The target was a bacterial protein of the vicinal oxygen chelate (VOC) family. Its binding site consisted mostly of strands, with aromatic and other hydrophobic side chains lying among charged ones.

Target sequence: MGDAIGTVGAVVINVADYEAEKAFWGAFLGTGILREFPGICWFEPQHEGGVCVALQQSDAPGDTGGRVHLDTGVADIAEARARIEELGGSHVEDHEIMGFRWAIMADPEGNRFCIASGEG

Starting minibinder, 94 residues: GIEELPILWKSPKRASKKVLKEIRKVIEKYAKKFGLIEGEIKITQRRRGKRTLVIIEMTYRLKNKKLSQQEIIKLLQGFLRVIGKEIDRLLANQ

Structure prediction before any mutation:
């Protein structure tokens, strides 16, 4: 058990023009695609152990979830939630699909981020 | 909406032929658990320059046709996270 609550796995940028933004970020980062499916991709980290930049298509980027958010991994979601709330964060919502769980949290100023079990 | 879901997954680690077969089994196991059906899985390994990449190209359909786009994204994120953890474990132990 480390001192950190979580580890940032990806910086997710919400975009409307997915193909144009994918071309831009691919050129800027100079990396290939690590993972992709319709409407979302993760670029390879620029160095070993680095975070991924990810693009997620949205019809209205910047609305509820903001234009950029962090995907993070935690050892245990319930424990992490409690520690986040002690620091002044808050819980927004839970998600579960086929037994796989994650949560959307907010920092004290309302910036949303995701936590999931693992590295995020 | 999208009826077929093409999925690309890469790893910057090389894999033995035995591990590639185990990767296929992991994908098939979790695809079933995540309601991904009629799957085609192509796993290749390319040596380019100083890196060898495991490249996994998958095409699946959803058993549940009523999922919204956001639910499909979250489902596939969960699927990729689960198989990614298992694949990383397999690659680390070869």
């Amino acid at each position: 058990m480390g001192d950190a609550i979580g580890t940032v796995g990806a910086v997710v940028i919400n975009v409307a023009d997915y193909e144009a933004e994918k071309a831009f970020w691919g050129a800027f980062l100079g990396t290939g695609i690590l993972r992709e499916f319709p409407g979302i991709c993760w670029f390879e980290p620029q160095h070993e152990g680095g975070v991924c930049v990810a693009l997620q298509q949205s019809d209205a980027p910047g609305d509820t979830g903001g234009r950029v958010h962090l995907d993070t991994g935690v050892a245990d979601i319930a424990e992490a939630r409690a520690r986040i709330e002690e620091l002044g964060g808050s819980h927004v919502e839970d998600h579960e699909i086929m037994g796989f769980r994650w949560a959307i949290m907010a920092d004290p100023e309302g910036n949303r981020f995701c936590i999931a079990s693992g590295e995020g | 909406g999208i009826e077929e879901l093409p999925i690309l997954w890469k790893s910057p680690k090389r894999a033995s032929k035995k591990v590639l077969k185990e990767i296929r089994k992991v994908i098939e196991k979790y695809a079933k658990k995540f309601g991904l059906i009629e799957g085609e899985i192509k796993i290749t390994q390319r040596r380019r320059g100083k890196r060898t990449l495991v490249i996994i190209e998958m095409t699946y359909r959803l058993k549940n046709k009523k999922l919204s786009q956001q639910e499909i994204i979250k489902l596939l994120q969960g699927f990729l996270r689960v198989i990614g953890k298992e694949i990383d474990r397999l690659l680390a132990n070869q």

Every structure and effect described here was computed, and none was confirmed by experiment.

At the start, Leu8 and Lys10 in the binder's first strand made backbone hydrogen bonds with target Glu36 and Leu34. The binder's second helix rested against target Phe37, Ile40, Trp42 and Phe100. Each variant was made from, and compared with, the best binder so far, called the baseline.

## Arg81 to Ile

Arg81, in the binder's second helix, lay against target Phe100. Replacing it with Ile was predicted to be harmless, and the baseline stayed. Ile kept the contact, suggesting that it needed no positive charge.

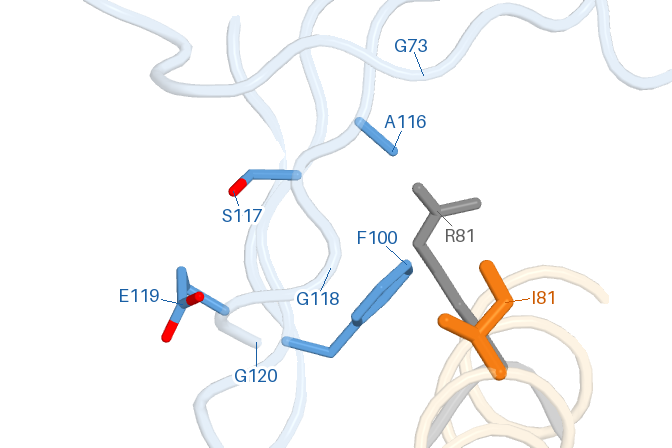
Arg81 to Ile near target Phe100, with the old side chain gray, the new one orange and target residues blue. Here and below, any dashes link polar atoms that lie close in one sampled model; the text follows the consensus of the predictions, so the two can differ.

## Phe34 to Thr, Gln69 to Pro, Leu75 to Val

Binder Phe34, in the first helix, leaned on target Met98, while Gln69 and Leu75, in the second, grazed target Gln57 and Ile97. The variant underperformed badly in silico and could not be placed reliably. Losing the ring or putting proline in a helix may have hurt, but neither was tested alone.

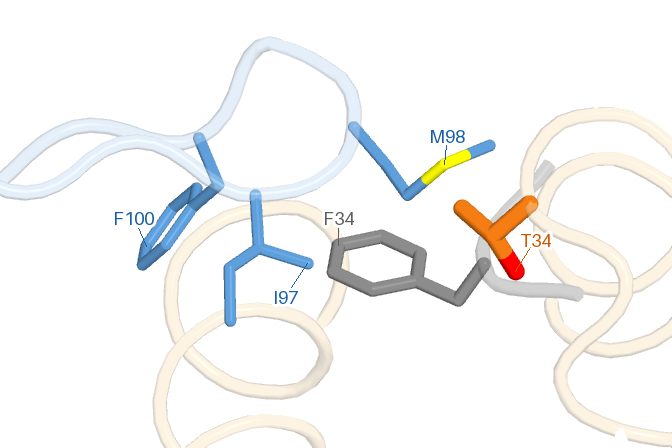
Phe34 to Thr, overlaid on the earlier pose, near target Ile97, Met98 and Phe100.

## Trp9 to Phe

In the binder's first strand, Trp9 rested on target Arg35. The Phe variant outperformed it in silico and became the baseline. Phe met the same arginine, so the contacts did not explain the gain, though a smaller ring may have fitted more comfortably.

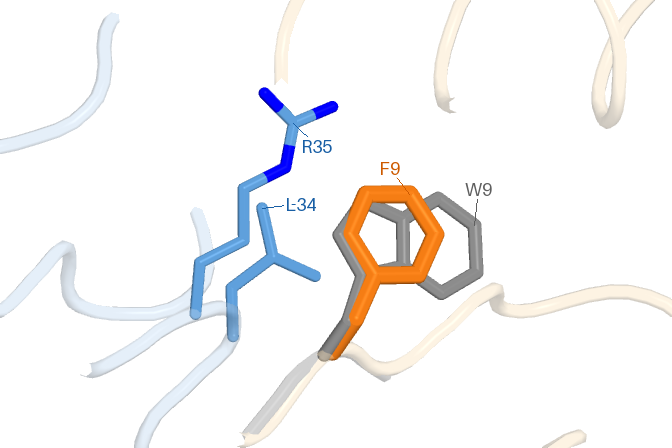
Trp9 to Phe beside target Leu34 and Arg35.

## Arg81 to Asn

Binder Arg81, still against target Phe100, was swapped for a short, neutral amide. The prediction hardly moved, and Arg stayed. Asn also reached Phe100, so this contact appeared to tolerate quite different side chains.

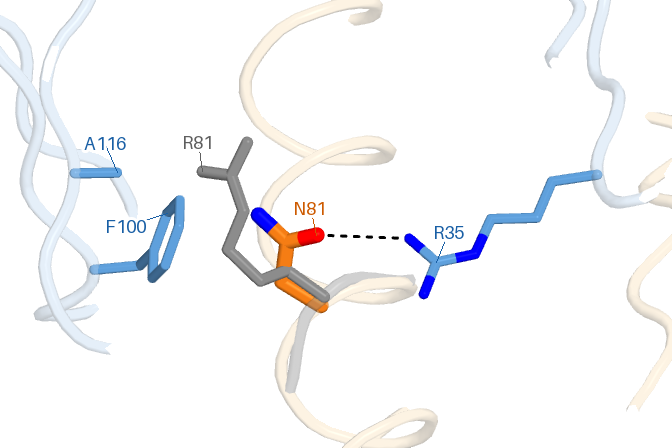
Arg81 to Asn with target Arg35, Phe100 and Ala116.

## Ile73 to Met

Ile73, in the binder's second helix, touched target Phe37. Met was predicted to be harmless but was not adopted. It kept Phe37 and reached target Gln56, while binder Gln77 gained a hydrogen bond to Gln56 and binder Leu80 met target Trp42. These extra contacts brought no evident benefit.

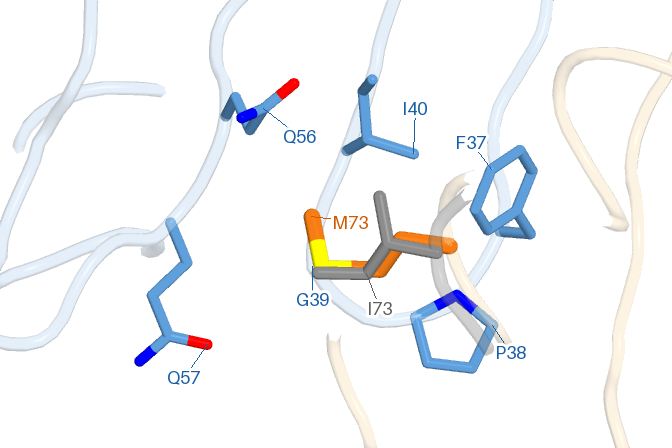
Ile73 to Met near target Phe37, Ile40 and Gln56.

## Arg48 to Lys

From the binder's second strand, Arg48 only brushed target Glu44. Lys performed about equally in silico, leaving the baseline unchanged. It made no lasting target contact, so the original touch probably contributed little.

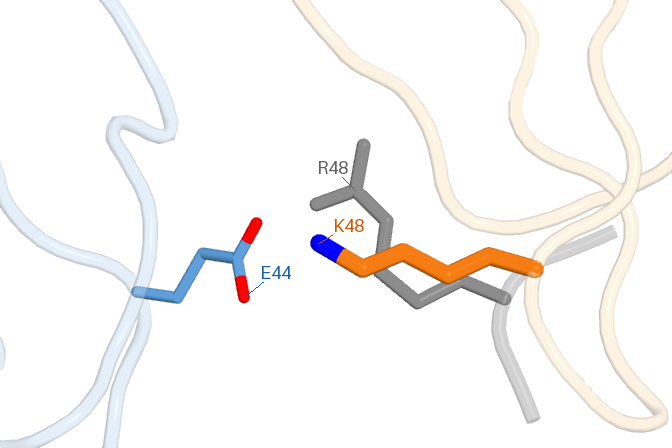
Arg48 to Lys near target Glu44.

## Phe34 to Trp, Glu71 to Tyr, Val82 to Leu

These binder helix residues all made glancing contacts: Phe34 with target Ile97, Met98 and Phe100, Glu71 with Ile97, and Val82 with Phe100. Together, the substitutions were predicted to be very harmful. No dependable binding arrangement emerged. Three larger side chains may have crowded one patch, though none could be blamed individually.

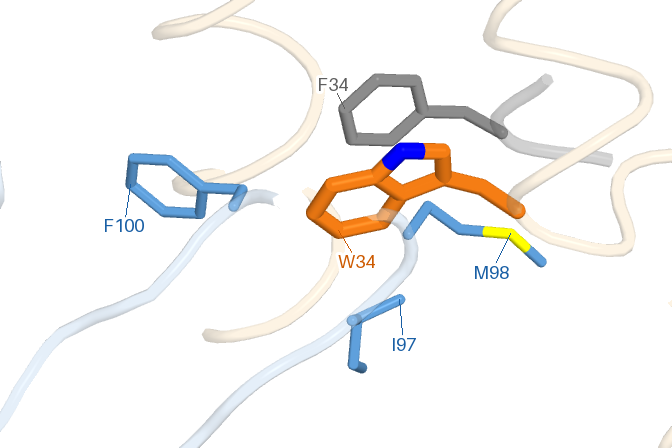
Phe34 to Trp with target Ile97, Met98 and Phe100.

## Leu5 to His, Phe9 to Met, Phe34 to Tyr

In the binder, Leu5 of the first strand skimmed target Pro38, Phe9 lay on target Arg35, and Phe34 grazed the patch around target Met98. This variant greatly underperformed in silico. The binder sat differently, with His5 on target Glu96 and Met9 lacking a steady partner. Tyr34 touched target Phe37 and Pro38, hydrogen bonding to the latter's backbone. These contacts apparently could not compensate for losing the original arrangement.

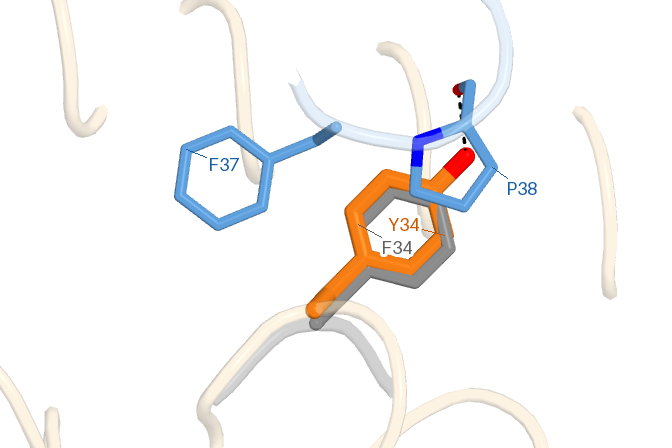
Phe34 to Tyr near target Phe37 and Pro38, with the old binder overlaid on the variant's pose.

## Lys10 to Ile, Leu76 to Val, Arg81 to Leu

Binder Lys10 touched and hydrogen bonded with target Ile33 and Leu34, and formed a salt bridge with target Glu44. Binder Leu76 and Arg81 met target Phe37 and Phe100, respectively. The combination was predicted to be harmless but was not carried forward.

Ile10 retained only Leu34, including the backbone hydrogen bond, and binder Leu8 lost target Ile33. Val76 still met Phe37, while Leu81 just brushed target Phe100 and Ser117. The strand's backbone pairing may therefore have mattered more than the lysine's charge.

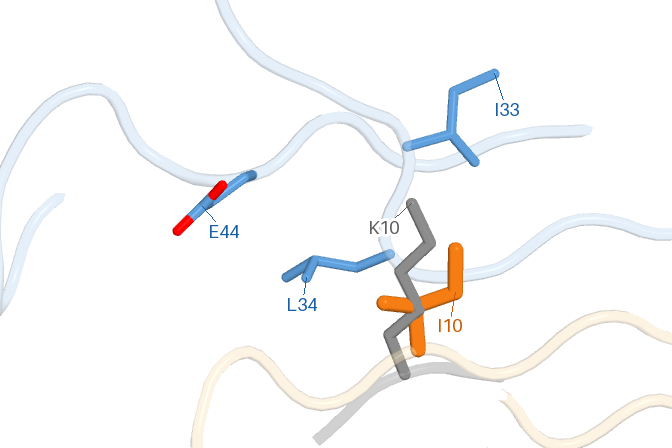
Lys10 to Ile beside target Ile33, Leu34 and Glu44.

## Ile73 to Leu

Binder Ile73, on target Phe37, was exchanged for its isomer. Leu underperformed in silico and was dropped. It kept Phe37, and binder Gln77 and Leu80 gained the same contacts as with Met73. The contacts did not explain the decline; perhaps leucine's branching fitted less well than either Ile or flexible Met.

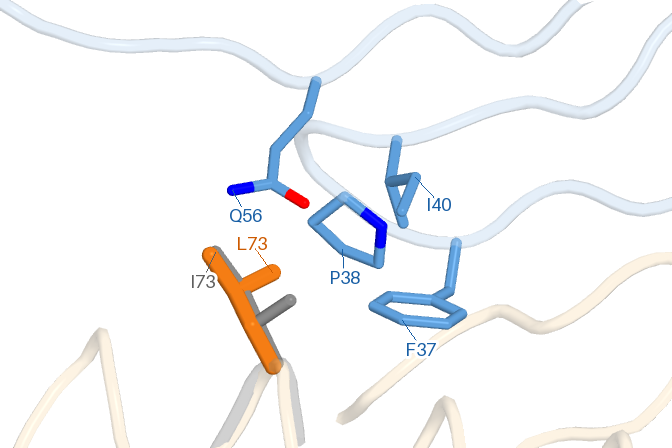
Ile73 to Leu near target Phe37, Ile40 and Gln56.

## Leu76 to Phe

Leu76, in the binder's second helix, sat against target Phe37. Phe was predicted to be severely harmful, and the binder's placement became uncertain. Since the smaller Val had been tolerated in combination, there was probably too little room for a ring.

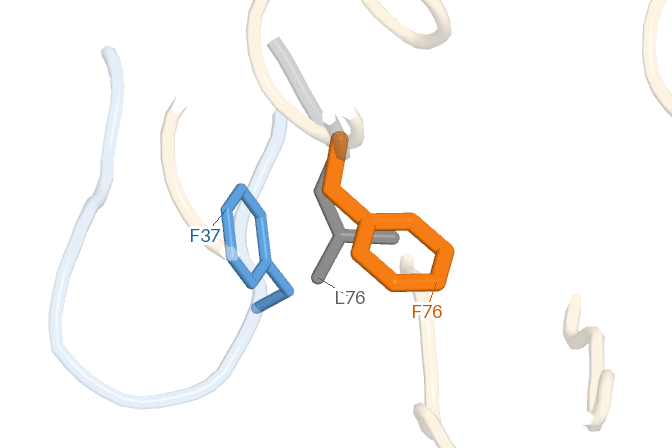
Leu76 to Phe beside target Phe37.

## Ile73 to Met, Gln77 to Leu, Leu80 to Ile

All three binder residues touched target Phe37 from one helix face, and Gln77 also met target Ile40 and Trp42. The variant outperformed the baseline in silico and replaced it.

Met73 now lay on target Ile40 and Gln56, Leu77 on target Phe37 and Trp42, and Ile80 on Phe37. Trading a polar amide for a hydrocarbon plausibly suited this aromatic patch. Met73 alone had made no difference, but the other substitutions were never isolated, so the credit belonged to the set.

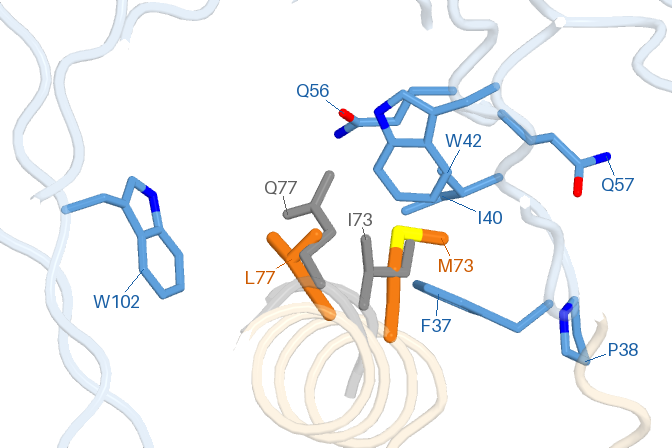
Gln77 to Leu and Ile73 to Met among target Phe37, Ile40, Trp42 and Gln56.

## Asp88 to Gln

Asp88, late in the binder's second helix, had no persistent contact with the target. Gln underperformed sharply in silico, leaving no trustworthy pose. The contacts offered no explanation, though the aspartate may have supported the binder's own fold or charge balance.

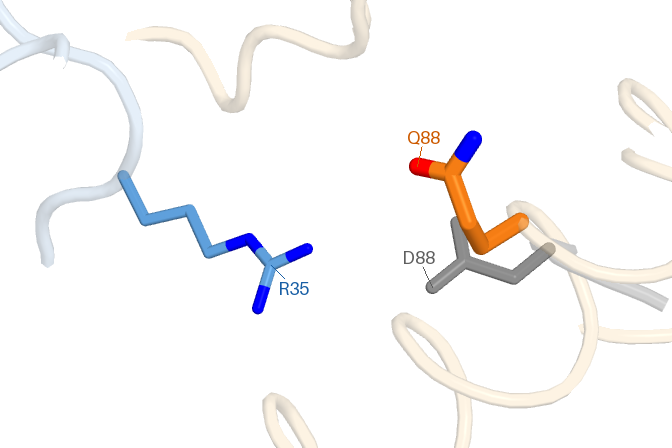
Asp88 to Gln, overlaid on the earlier pose, with target Arg35.

## Phe9 to Val

Binder Phe9, resting on target Arg35, gave way to a small, branched residue. The substitution was predicted to be strongly harmful, and the binder found no reliable position. Val generally suits strands, but probably lacked the broad face that a ring offers an arginine.

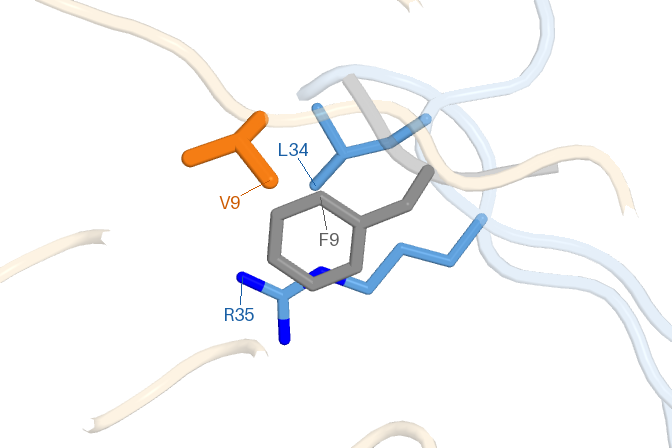
Phe9 to Val, overlaid on the earlier pose, near target Leu34 and Arg35.

## Phe9 to Asp

Here an acid replaced the binder's ring against target Arg35. In silico, the variant underperformed by a wide margin. The binder shifted, and Asp9 held no steady target contact. An opposite charge was apparently no substitute for aromatic packing on this arginine.

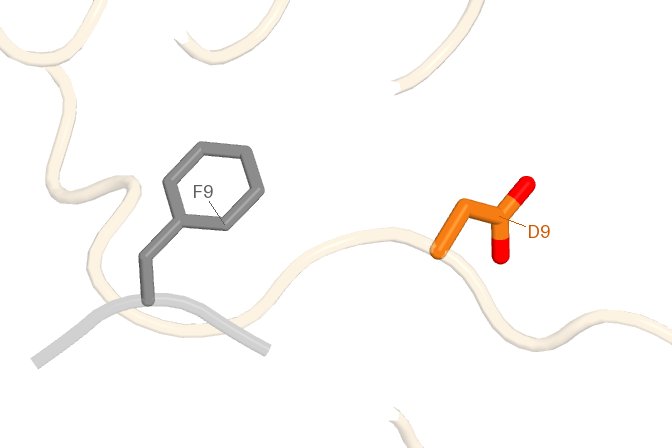
Phe9 to Asp, with the old binder overlaid on the variant's pose.

## Val82 to Leu

Val82, in the binder's second helix, only just reached target Phe100. Leu was predicted to be helpful and was kept. It settled against Phe100, although binder Leu77 lost its contact with target Phe37. The longer side chain probably closed a gap. This also suggested that the earlier variant containing Leu82 had suffered from Trp34, Tyr71 or the combination, though its baseline was different.

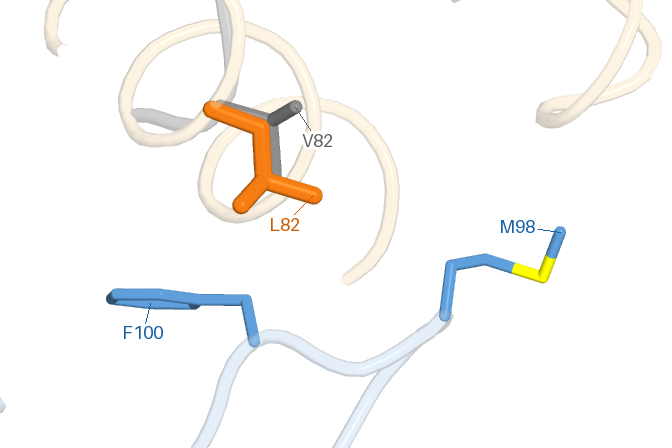
Val82 to Leu beside target Met98 and Phe100.

## The resulting design

The best design carried Trp9 to Phe, Ile73 to Met, Gln77 to Leu, Leu80 to Ile and Val82 to Leu. It far outperformed the start in silico, with a confidently predicted interface.

Final sequence: GIEELPILFKSPKRASKKVLKEIRKVIEKYAKKFGLIEGEIKITQRRRGKRTLVIIEMTYRLKNKKLSQQEIMKLLLGFIRLIGKEIDRLLANQ

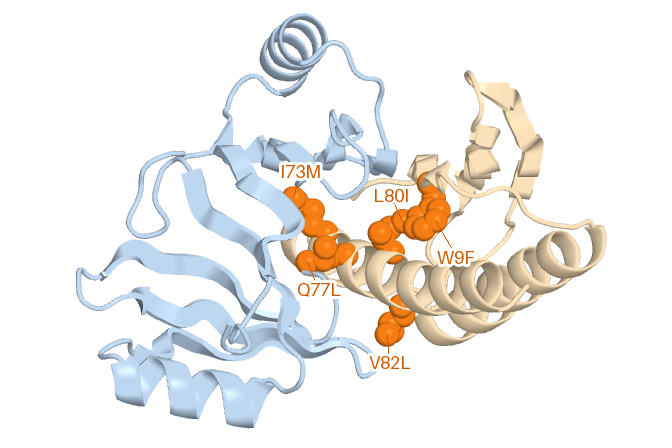
The final complex, with the target pale blue, the binder pale orange and the substituted side chains as orange spheres.

The predictions favored a binder strand paired through its backbone with target Leu34 and Glu36, presenting an aromatic ring at position 9, preferably Phe, to target Arg35. They also favored a hydrophobic helix surface on the binder: Met73 on target Ile40, Leu76 and Ile80 on target Phe37, Leu77 on target Trp42 and Trp102, and Leu82 on target Phe100. Binder Lys10, Arg48 and Arg81 formed salt bridges in the final model, yet each had been replaceable earlier.

The substitutions to avoid in the binder, by these predictions, were Val or Asp at 9, Leu at 73, Phe at 76 and Gln at 88. Binder Phe34, on target Met98, also seemed worth keeping, since every variant that changed it fared much worse, although it was never changed alone.